# Tuning a nanobody against the molybdopterin synthase sulfur carrier subunit

The starting design is a nanobody that sets all three binding loops (CDRs) and some framework against its target, the molybdopterin synthase sulfur carrier subunit.

Starting design: ELQLVESGGGLVQAGGSLTVSCAASGFPIDLSPVGWSRQAPGKERELVAAIDALGITAYADTVKGRFTISRDNAKNTLYLQMNSLKPEDTAMYYCAKIWKRRGEYYDYWGQGTQVTVSG

Target: MCGSLGVRGAAPDERSVWWFFMTAQVLVLYFAKSAELTGRKEEELPDVPTPISSGDLWRLLLRRHPRLSALQHHVVLAVRQQYVAVGDQVVTLADGDEVAVVPPLSGG

Backbone model:
């Protein structure tokens, strides 16, 4: 990838609103029922906002995969292999970070 | 196979209004920062409006209060409503997908749609 702004055309304008959109490329891992509901074991999300609350992160995943709503009251996220309850906890993501969707064991 | 196709440009009188549209394919427009840039003859391209995955918007000072960015996720389409247009808003308007990797910002632009404000 190119310098401060990757362009398939004219040079970027660095003076503008760019500084408001910090994002990270994350690898989302889907376990158990979540893999079944999404149809995949993993997925790269290239532009996840950061910092982000775990609740907002869950809402992005729901928008991407609406069937995950079946898990919405019982799922836990793991960010860099540390469990984060879905809610107001704020996480800072870096490119290459892993986010796991960990559904409940009891329903299975 | 990312594609951004702008439309809706045209000639409008100063003080008038115009909405430009961008049909996106190859990515969901609600999972990445997207925006509108413009380039007037002899000037550098500038990003004038952007909206992120959470729906947070940002605007250049020159268009605040006059321009509104929005999107229709079902149509995978981005919009820019431009009100109170001024001759200095005359430019080619480009839809842009914006992302950041390893501290670097990247974007991709469509071919643009011309907006000309007379008077």
């Amino acid at each position: 990838m190119c310098g401060s702004l990757g362009v398939r055309g004219a040079a970027p304008d660095e003076r503008s609103v760019w500084w408001f959109f910090m994002t990270a490329q994350v690898l989302v891992l889907y376990f158990a029922k979540s893999a079944e509901l999404t149809g995949r074991k993993e997925e790269e999300l290239p532009d996840v906002p950061t910092p982000i609350s775990s609740g907002d992160l869950w809402r992005l995943l729901l928008r991407r995969h609406p069937r995950l709503s079946a898990l919405q009251h019982h799922v836990v996220l793991a960010v860099r292999q540390q469990y984060v309850a879905v809610g107001d906890q704020v996480v800072t993501l870096a490119d290459g970070d892993e986010v796991a969707v960990v559904p409940p064991l009891s329903g299975g | 196979e990312l594609q951004l196709v702008e439309s809706g440009g045209g000639l409008v009188q100063a003080g008038g209004s115009l909405t430009v549209s961008c049909a996106a394919s190859g990515f969901p427009i609600d999972l990445s920062p997207v925006g509108w840039s413009r380039q007037a003859p002899g000037k550098e391209r500038e990003l004038v409006a952007a909206i992120d995955a959470l729906g947070i918007t940002a605007y250049a000072d020159t268009v605040k209060g006059r321009f509104t960015i929005s999107r229709d996720n079902a149509k995978n389409t981005l919009y820019l409503q431009m009100n109170s247009l001024k001759p200095e808003d005359t430019a080619m308007y480009y839809c842009a997908k914006i992302w950041k990797r390893r501290g670097e910002y990247y974007d991709y632009w469509g071919q643009g749609t011309q907006v000309t404000v007379s008077g």

All structures and binding outcomes here are computed predictions, not measurements. Numbering is sequential along each chain, not by an antibody scheme. "Position" always refers to the binder, and residues written like F21 are the target's unless marked otherwise.

CDR1 meets D47, R63 and R64, while CDR2 covers F21, P49 and L60. CDR3 reaches L5, G6, W18, D47 and D95. This design is the first parent sequence.

## Mutant 1

Problem: Would P to L at position 33, R to Y at position 102 and Y to T at position 105 disrupt binding? The proline touches F21, T23 and D47, the arginine's backbone bonds to D95, and the tyrosine rests on W18.

Solution: No, predicted binding is enhanced, and this becomes the parent sequence. The pose shifts: leucine keeps F21 and T23, the new tyrosine grazes M22, and threonine pairs backbones with R8. Position 100 also pairs with T23, so backbone bonding may explain the gain.

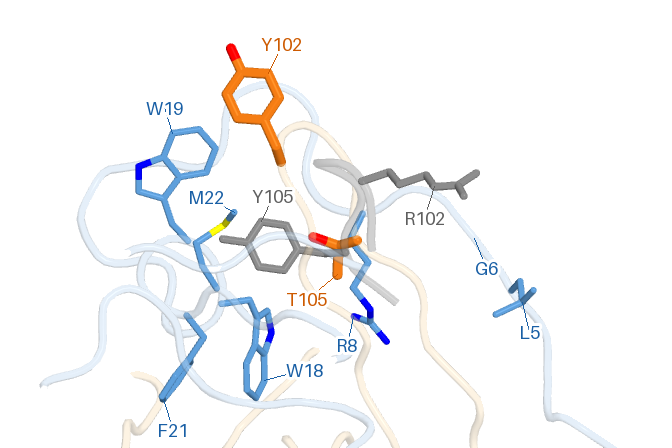
Y to T at position 105 and R to Y at position 102, old side chains gray and new orange, with target R8, W18 and M22 in blue. Each close-up shows one of several predicted models, with close polar atoms joined by dashes; the text counts only contacts that most of the models share.

## Mutant 2

Problem: Do A to V at position 53, G to R at position 103 and D to E at position 107 make the binder stickier? Alanine touches P49, L60 and R63, glycine has no steady partner, and aspartate forms a salt bridge with R8.

Solution: No, it is predicted to be far less sticky. Valine and glutamate keep those contacts and arginine skims G9 and A10. Some packing on V17, W19 and F21 disappears, but the contacts hardly explain so large a drop.

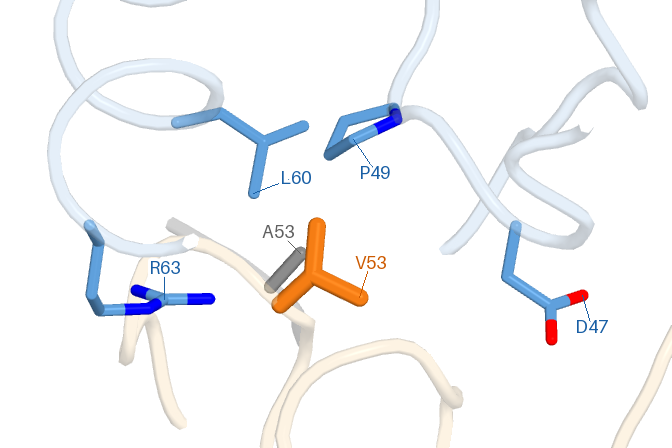
A to V at position 53, beside P49, L60 and R63.

## Mutant 3

Problem: Tighter, looser or the same with L to I at position 33, D to L at position 52 and Y to F at position 106? The first two sit against F21, while the tyrosine grazes G6.

Solution: Far looser in the prediction, with no reliable pose. Reshaping two neighbors of F21 may spoil its fit.

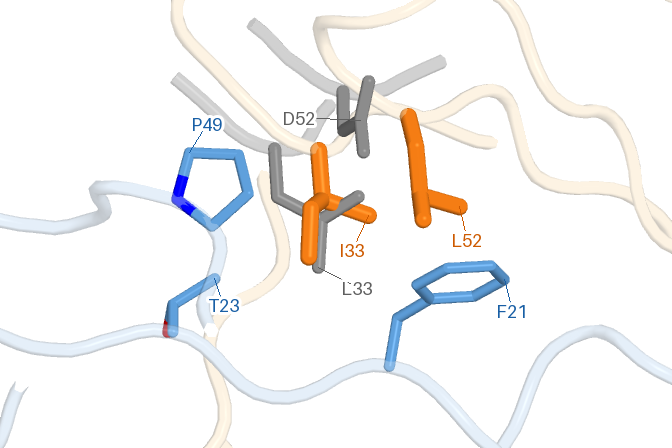
L to I at position 33 and D to L at position 52, near F21, T23 and P49.

## Mutant 4

Problem: Weaker or stronger with L to V at position 54, Y to W at position 102 and Y to R at position 106? Leucine covers P49, I52, D56 and L60; the tyrosines brush M22 and G6.

Solution: Neither, as modelled. Valine loses only L60, tryptophan still brushes M22, and arginine finds no steady partner. Apparently little of importance changes.

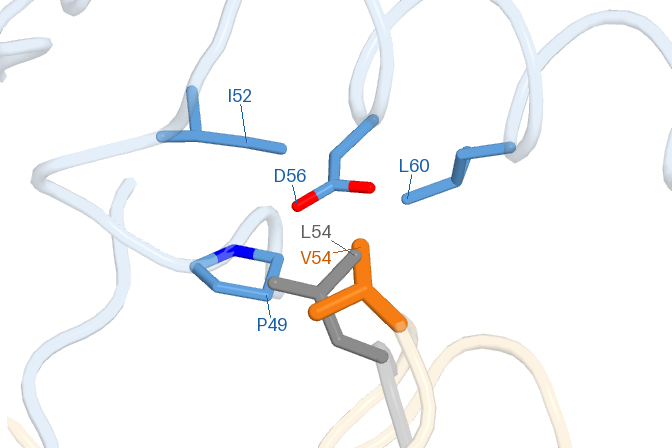
L to V at position 54, among P49, I52, D56 and L60.

## Mutant 5

Problem: Would I to V at position 56, I to L at position 98 and K to F at position 100 improve the parent sequence? The isoleucines touch F21 and W18 respectively; lysine lies along W18, W19, F21 and M22.

Solution: No, the predicted change is lateral. Valine keeps F21, leucine leaves W18, and phenylalanine trades W19 for P12, plausibly an even exchange overall.

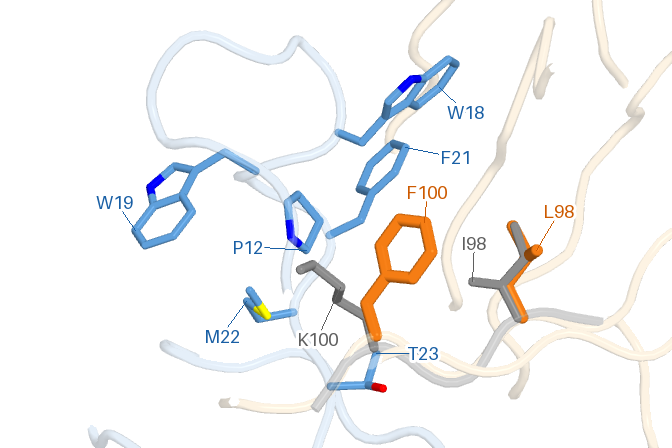
K to F at position 100 and I to L at position 98, near P12, W18 and F21.

## Mutant 6

Problem: What is the binding outcome of A to L at position 50, A to F at position 53 and D to Y at position 107? The first alanine touches F21, the second P49, L60 and R63, and aspartate pairs with R8.

Solution: A large predicted reduction, with no dependable pose. Bulky replacements may crowd CDR2, and tyrosine cannot form the salt bridge.

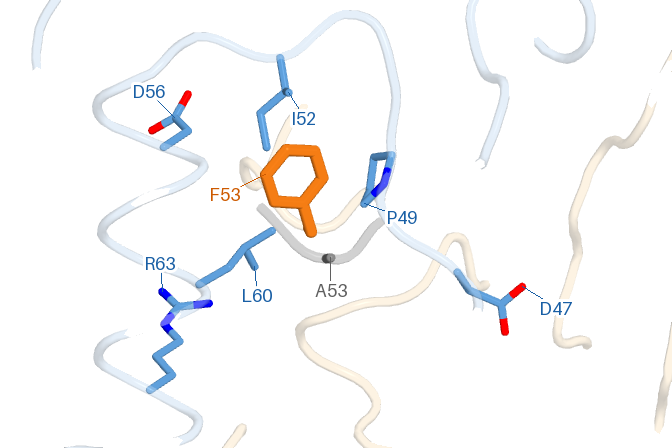
A to F at position 53, near P49, L60 and R63.

## Mutant 7

Problem: Would L to S at position 31, I to R at position 56 and T to G at position 105 disrupt binding? These lean on R64, F21 and R8 respectively.

Solution: Yes, predicted binding suffers. Serine hydrogen-bonds to R64, arginine only skims F21 and P49, and glycine keeps just the backbone bond to R8. Thinner packing is the likely cost.

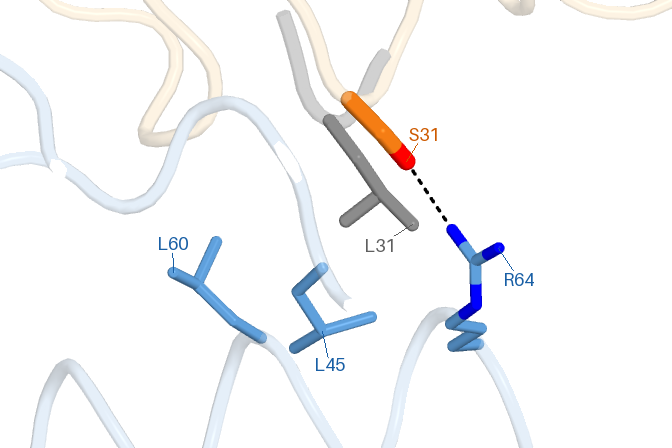
L to S at position 31, near L45, L60 and R64.

## Mutant 8

Problem: Do D to F at position 52 and K to F at position 100 make the binder stickier? Both old residues touch F21, and lysine also reaches W18, W19, M22 and T23.

Solution: No, far less sticky by prediction, with no trustworthy pose. Mutant 5 tolerates phenylalanine at position 100, so suspicion falls on position 52.

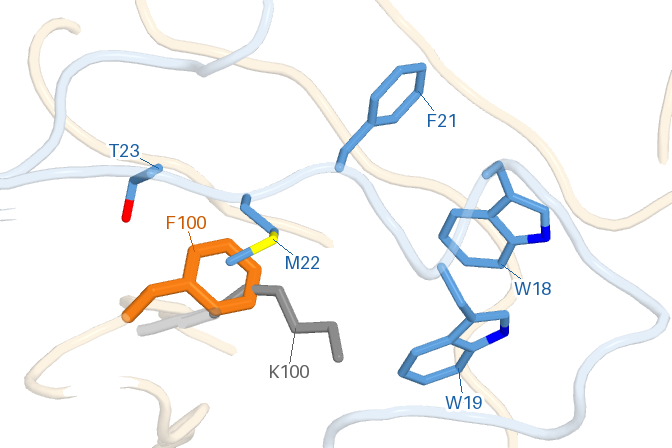
K to F at position 100, beside W18, W19, F21 and M22.

## Mutant 9

Problem: What is the verdict on L to P at position 33, K to F at position 100 and Y to K at position 106? Leucine touches F21 and T23, lysine spans the W18 patch and bonds to T23, and tyrosine grazes G6.

Solution: Looser, as modelled. The pose shifts, proline regains D47, phenylalanine holds only W19 and M22, and the new lysine lacks a steady partner. Proline may favor a seating like the starting one, without the T23 backbone bond.

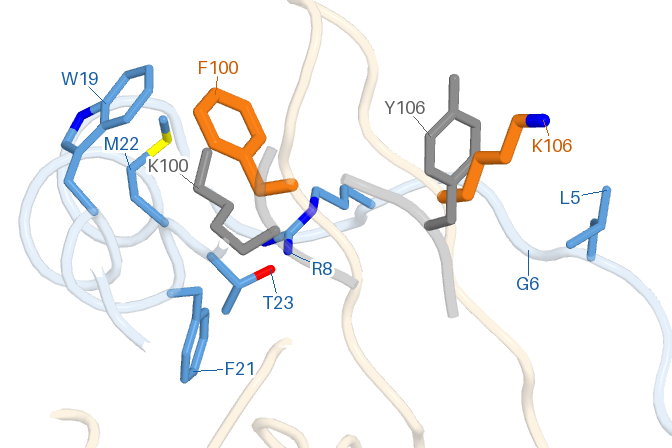
K to F at position 100 and Y to K at position 106, with G6, W19 and M22.

## Mutant 10

Problem: Weaker or stronger with P to D at position 28 and L to F at position 54? Proline has no lasting contact; leucine nestles among P49, I52, D56 and L60.

Solution: Much weaker in the prediction, and the pose is uncertain. The ring may be too large, or losing proline may unsettle CDR1.

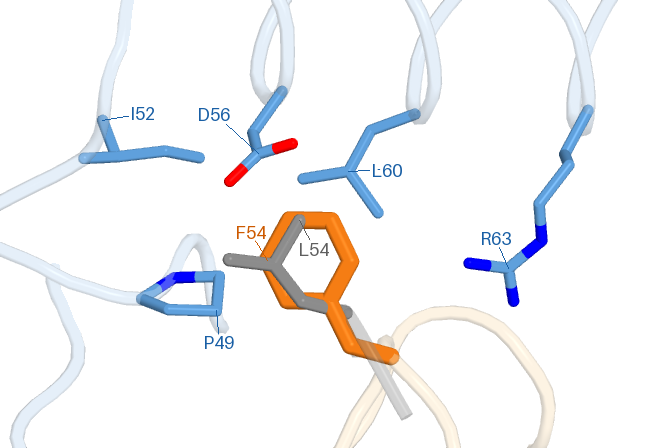
L to F at position 54, among P49, I52, D56 and L60.

## Mutant 11

Problem: Would D to E at position 30, L to F at position 31 and K to F at position 100 improve the parent sequence? Aspartate's backbone bonds to R63, leucine touches R64, and lysine covers the W18 patch.

Solution: Yes, a predicted improvement, and all three mutations carry forward. Glutamate forms a salt bridge with R63, position 31 lies against R63 and R64, and position 100 covers P12, W18, F21 and M22. A longer acid and a flat ring plausibly suit the two arginines.

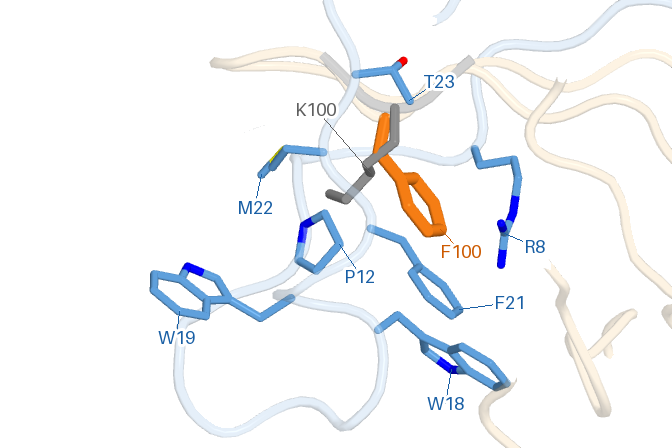
K to F at position 100, with P12, W18, F21 and M22.

## Mutant 12

Problem: What is the binding outcome of W to T at position 99, E to Y at position 104 and D to E at position 107? The first two make only glancing contacts; aspartate bonds to G6 and R8.

Solution: No meaningful predicted shift. Threonine stays peripheral and the new glutamate pairs backbones with V7. Tyrosine settles on R8, perhaps offsetting the lost salt bridge.

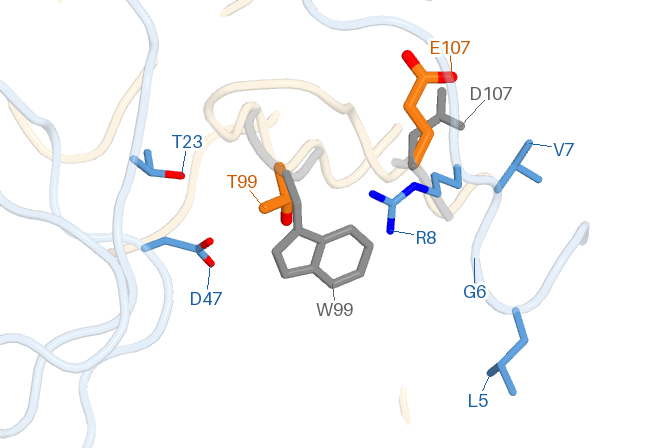
D to E at position 107 and W to T at position 99, with V7, R8 and T23.

## Mutant 13

Problem: Would A to V at position 53, Y to K at position 106 and D to E at position 107 disrupt binding? Alanine meets P49 and R63, tyrosine V7, and aspartate G6 and R8.

Solution: No, modelled binding looks undisturbed. Valine adds D47 and L60, possibly compensating as lysine approaches the like-charged R8 and glutamate bonds to V7 instead.

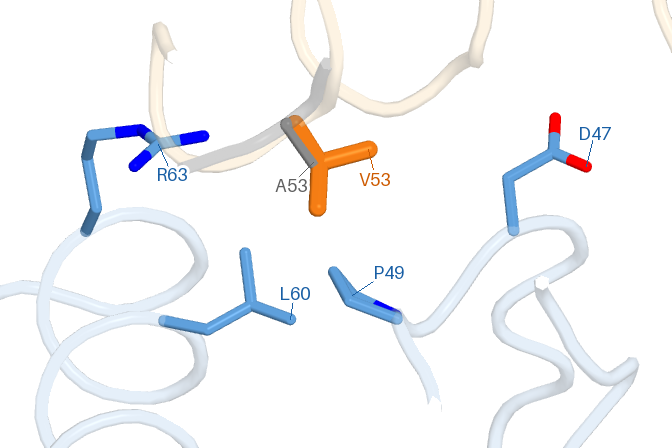
A to V at position 53, with D47, P49, L60 and R63.

## Mutant 14

Problem: Do D to S at position 52, I to F at position 56 and Y to V at position 102 make the binder stickier? The first two press on F21; tyrosine brushes A11 and M22.

Solution: No, it is predicted to be less sticky. Serine and valine keep similar contacts, but phenylalanine scarcely reaches F21, suggesting a poorer fit around that ring.

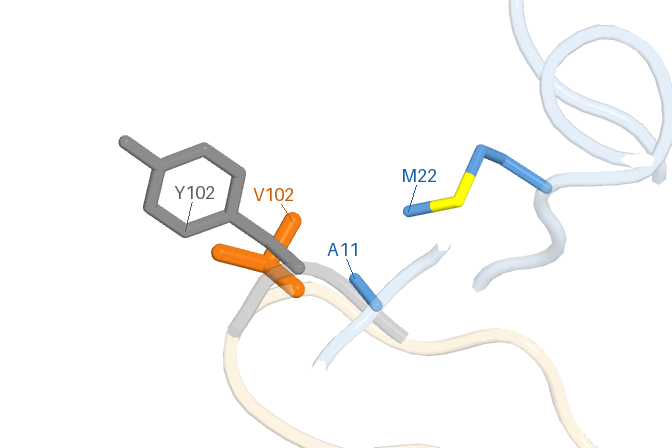
Y to V at position 102, near A11 and M22.

## Mutant 15

Problem: Tighter, looser or the same with L to I at position 54, F to V at position 100 and R to N at position 101? Leucine fills the P49 patch, phenylalanine covers the W18 patch, and arginine forms salt bridges with D47 and D95.

Solution: Looser, by prediction. Isoleucine retains only P49, valine loses P12 and W18, and asparagine just hydrogen-bonds to D95. Lost reach at any of them could be responsible.

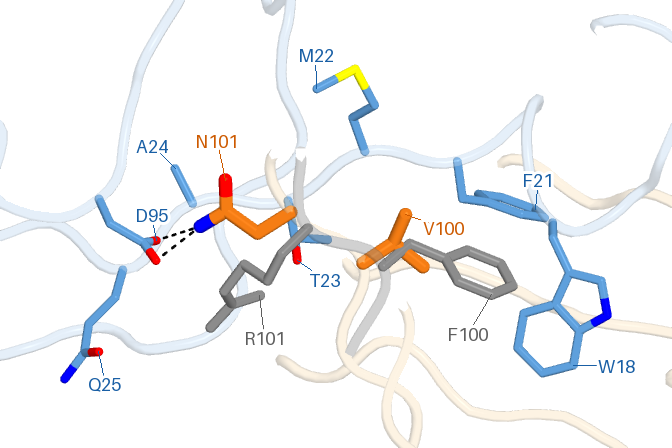
F to V at position 100 and R to N at position 101, with W18, T23 and D95.

## Mutant 16

Problem: Weaker or stronger with F to S at position 100 and G to M at position 103? Phenylalanine covers P12, W18, F21 and M22; glycine skims A10 and A11.

Solution: Weaker, as computed. Serine contacts only T23, and methionine's new contact with W19 probably cannot replace the lost hydrophobic cover.

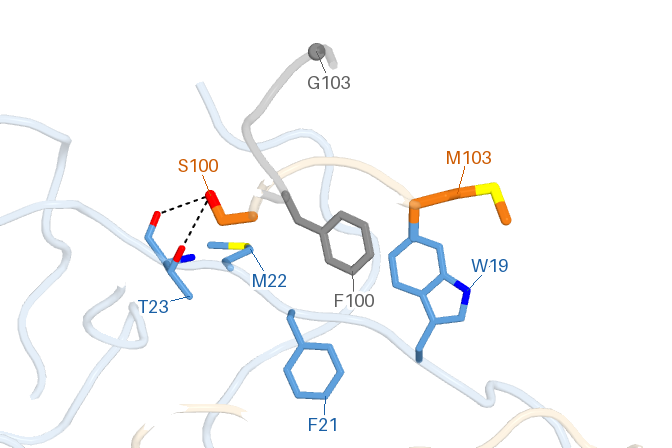
F to S at position 100 and G to M at position 103, near W19 and T23, with the old binder overlaid on the new pose.

## Mutant 17

Problem: Would F to K at position 100, E to L at position 104 and T to S at position 105 improve the parent sequence? Phenylalanine covers the W18 patch, glutamate grazes G9 through A11, and threonine bonds to R8 and G9.

Solution: No, a lateral change is predicted. Leucine stays peripheral, serine keeps the R8 backbone bond, and lysine spans W18, W19, F21 and M22. Its long carbon chain apparently substitutes for the ring.

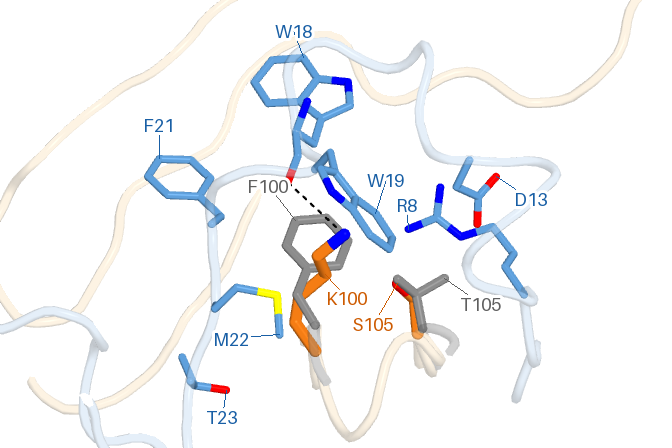
F to K at position 100 and T to S at position 105, with R8, W18 and F21.

## Mutant 18

Problem: What is the binding outcome of E to Y at position 104 and Y to K at position 106? Glutamate only skims G9 through A11, and tyrosine rests on V7.

Solution: A predicted improvement, which becomes the parent sequence. The new tyrosine lies on G9, lysine stretches across L5 and V7, and position 105 moves a backbone bond from G9 to A10. Each mutation appears in a neutral mutant (12 and 13), so the benefit may need both, or aspartate at position 107.

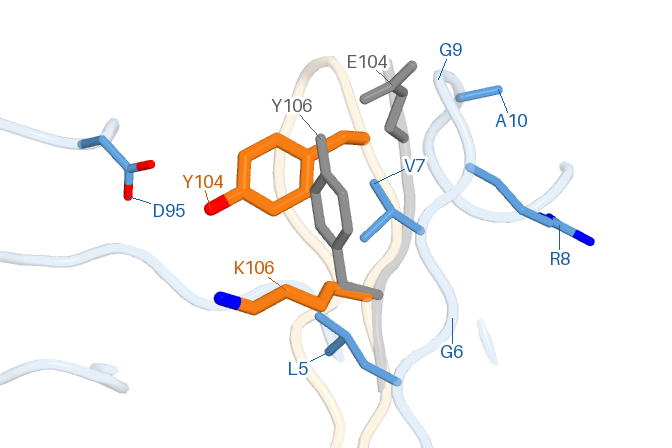
E to Y at position 104 and Y to K at position 106, along L5, V7 and G9.

## Mutant 19

Problem: Would E to Q at position 30 and D to L at position 52 disrupt binding? Glutamate pairs with R63; aspartate lightly touches F21 and P49.

Solution: Yes, predicted binding is severely disrupted, leaving no credible pose. Glutamine cannot keep the salt bridge, and a large hydrophobic residue at position 52 is again suspect.

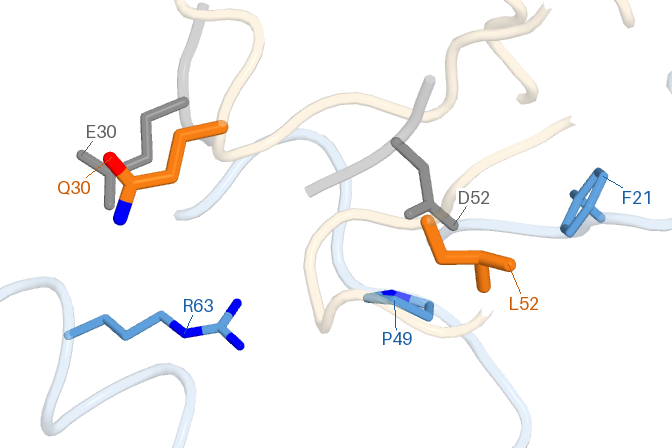
D to L at position 52 and E to Q at position 30, with F21, P49 and R63.

## What the target wants

The best design is mutant 18, with a confident modelled interface and far better predicted binding than the start. It accumulates the mutations of mutants 1, 11 and 18.

Final design: ELQLVESGGGLVQAGGSLTVSCAASGFPIEFSLVGWSRQAPGKERELVAAIDALGITAYADTVKGRFTISRDNAKNTLYLQMNSLKPEDTAMYYCAKIWFRYGYTKDYWGQGTQVTVSG

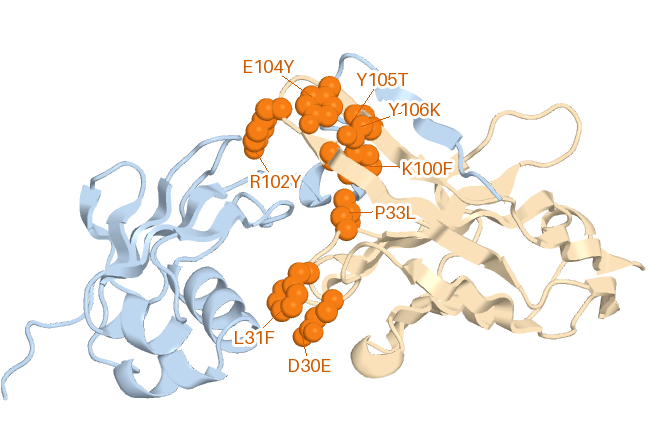
The final complex, target pale blue and binder pale orange, with side chains that differ from the start as orange spheres.

Because mutations always come in groups, individual preferences are inferences. The predictions favor hydrophobic cover over W18 and F21: leucine at position 33, isoleucine or valine at 56, and phenylalanine or long-chained lysine at 100. Leucine at position 54 suits the P49 patch, with valine tolerated.

They also favor complementary charges, with glutamate at position 30 facing R63, lysine at 97 facing D47, and arginine at 101 reaching D47 and D95. Phenylalanine at position 31 suits R63 and R64. Positions 105, 107 and 109 pair backbones with the target's S4 to R8 strand, supported by threonine or serine at position 105, tyrosine at 104 and lysine at 106.

The predictions disfavor proline at position 33, short side chains at 100, and arginine or phenylalanine at 56. Leucine at position 50 and phenylalanine at 53 or 54 look risky too. Above all, they favor keeping aspartate at position 52: every mutant replacing it fares worse, and those with leucine or phenylalanine there have no reliable pose.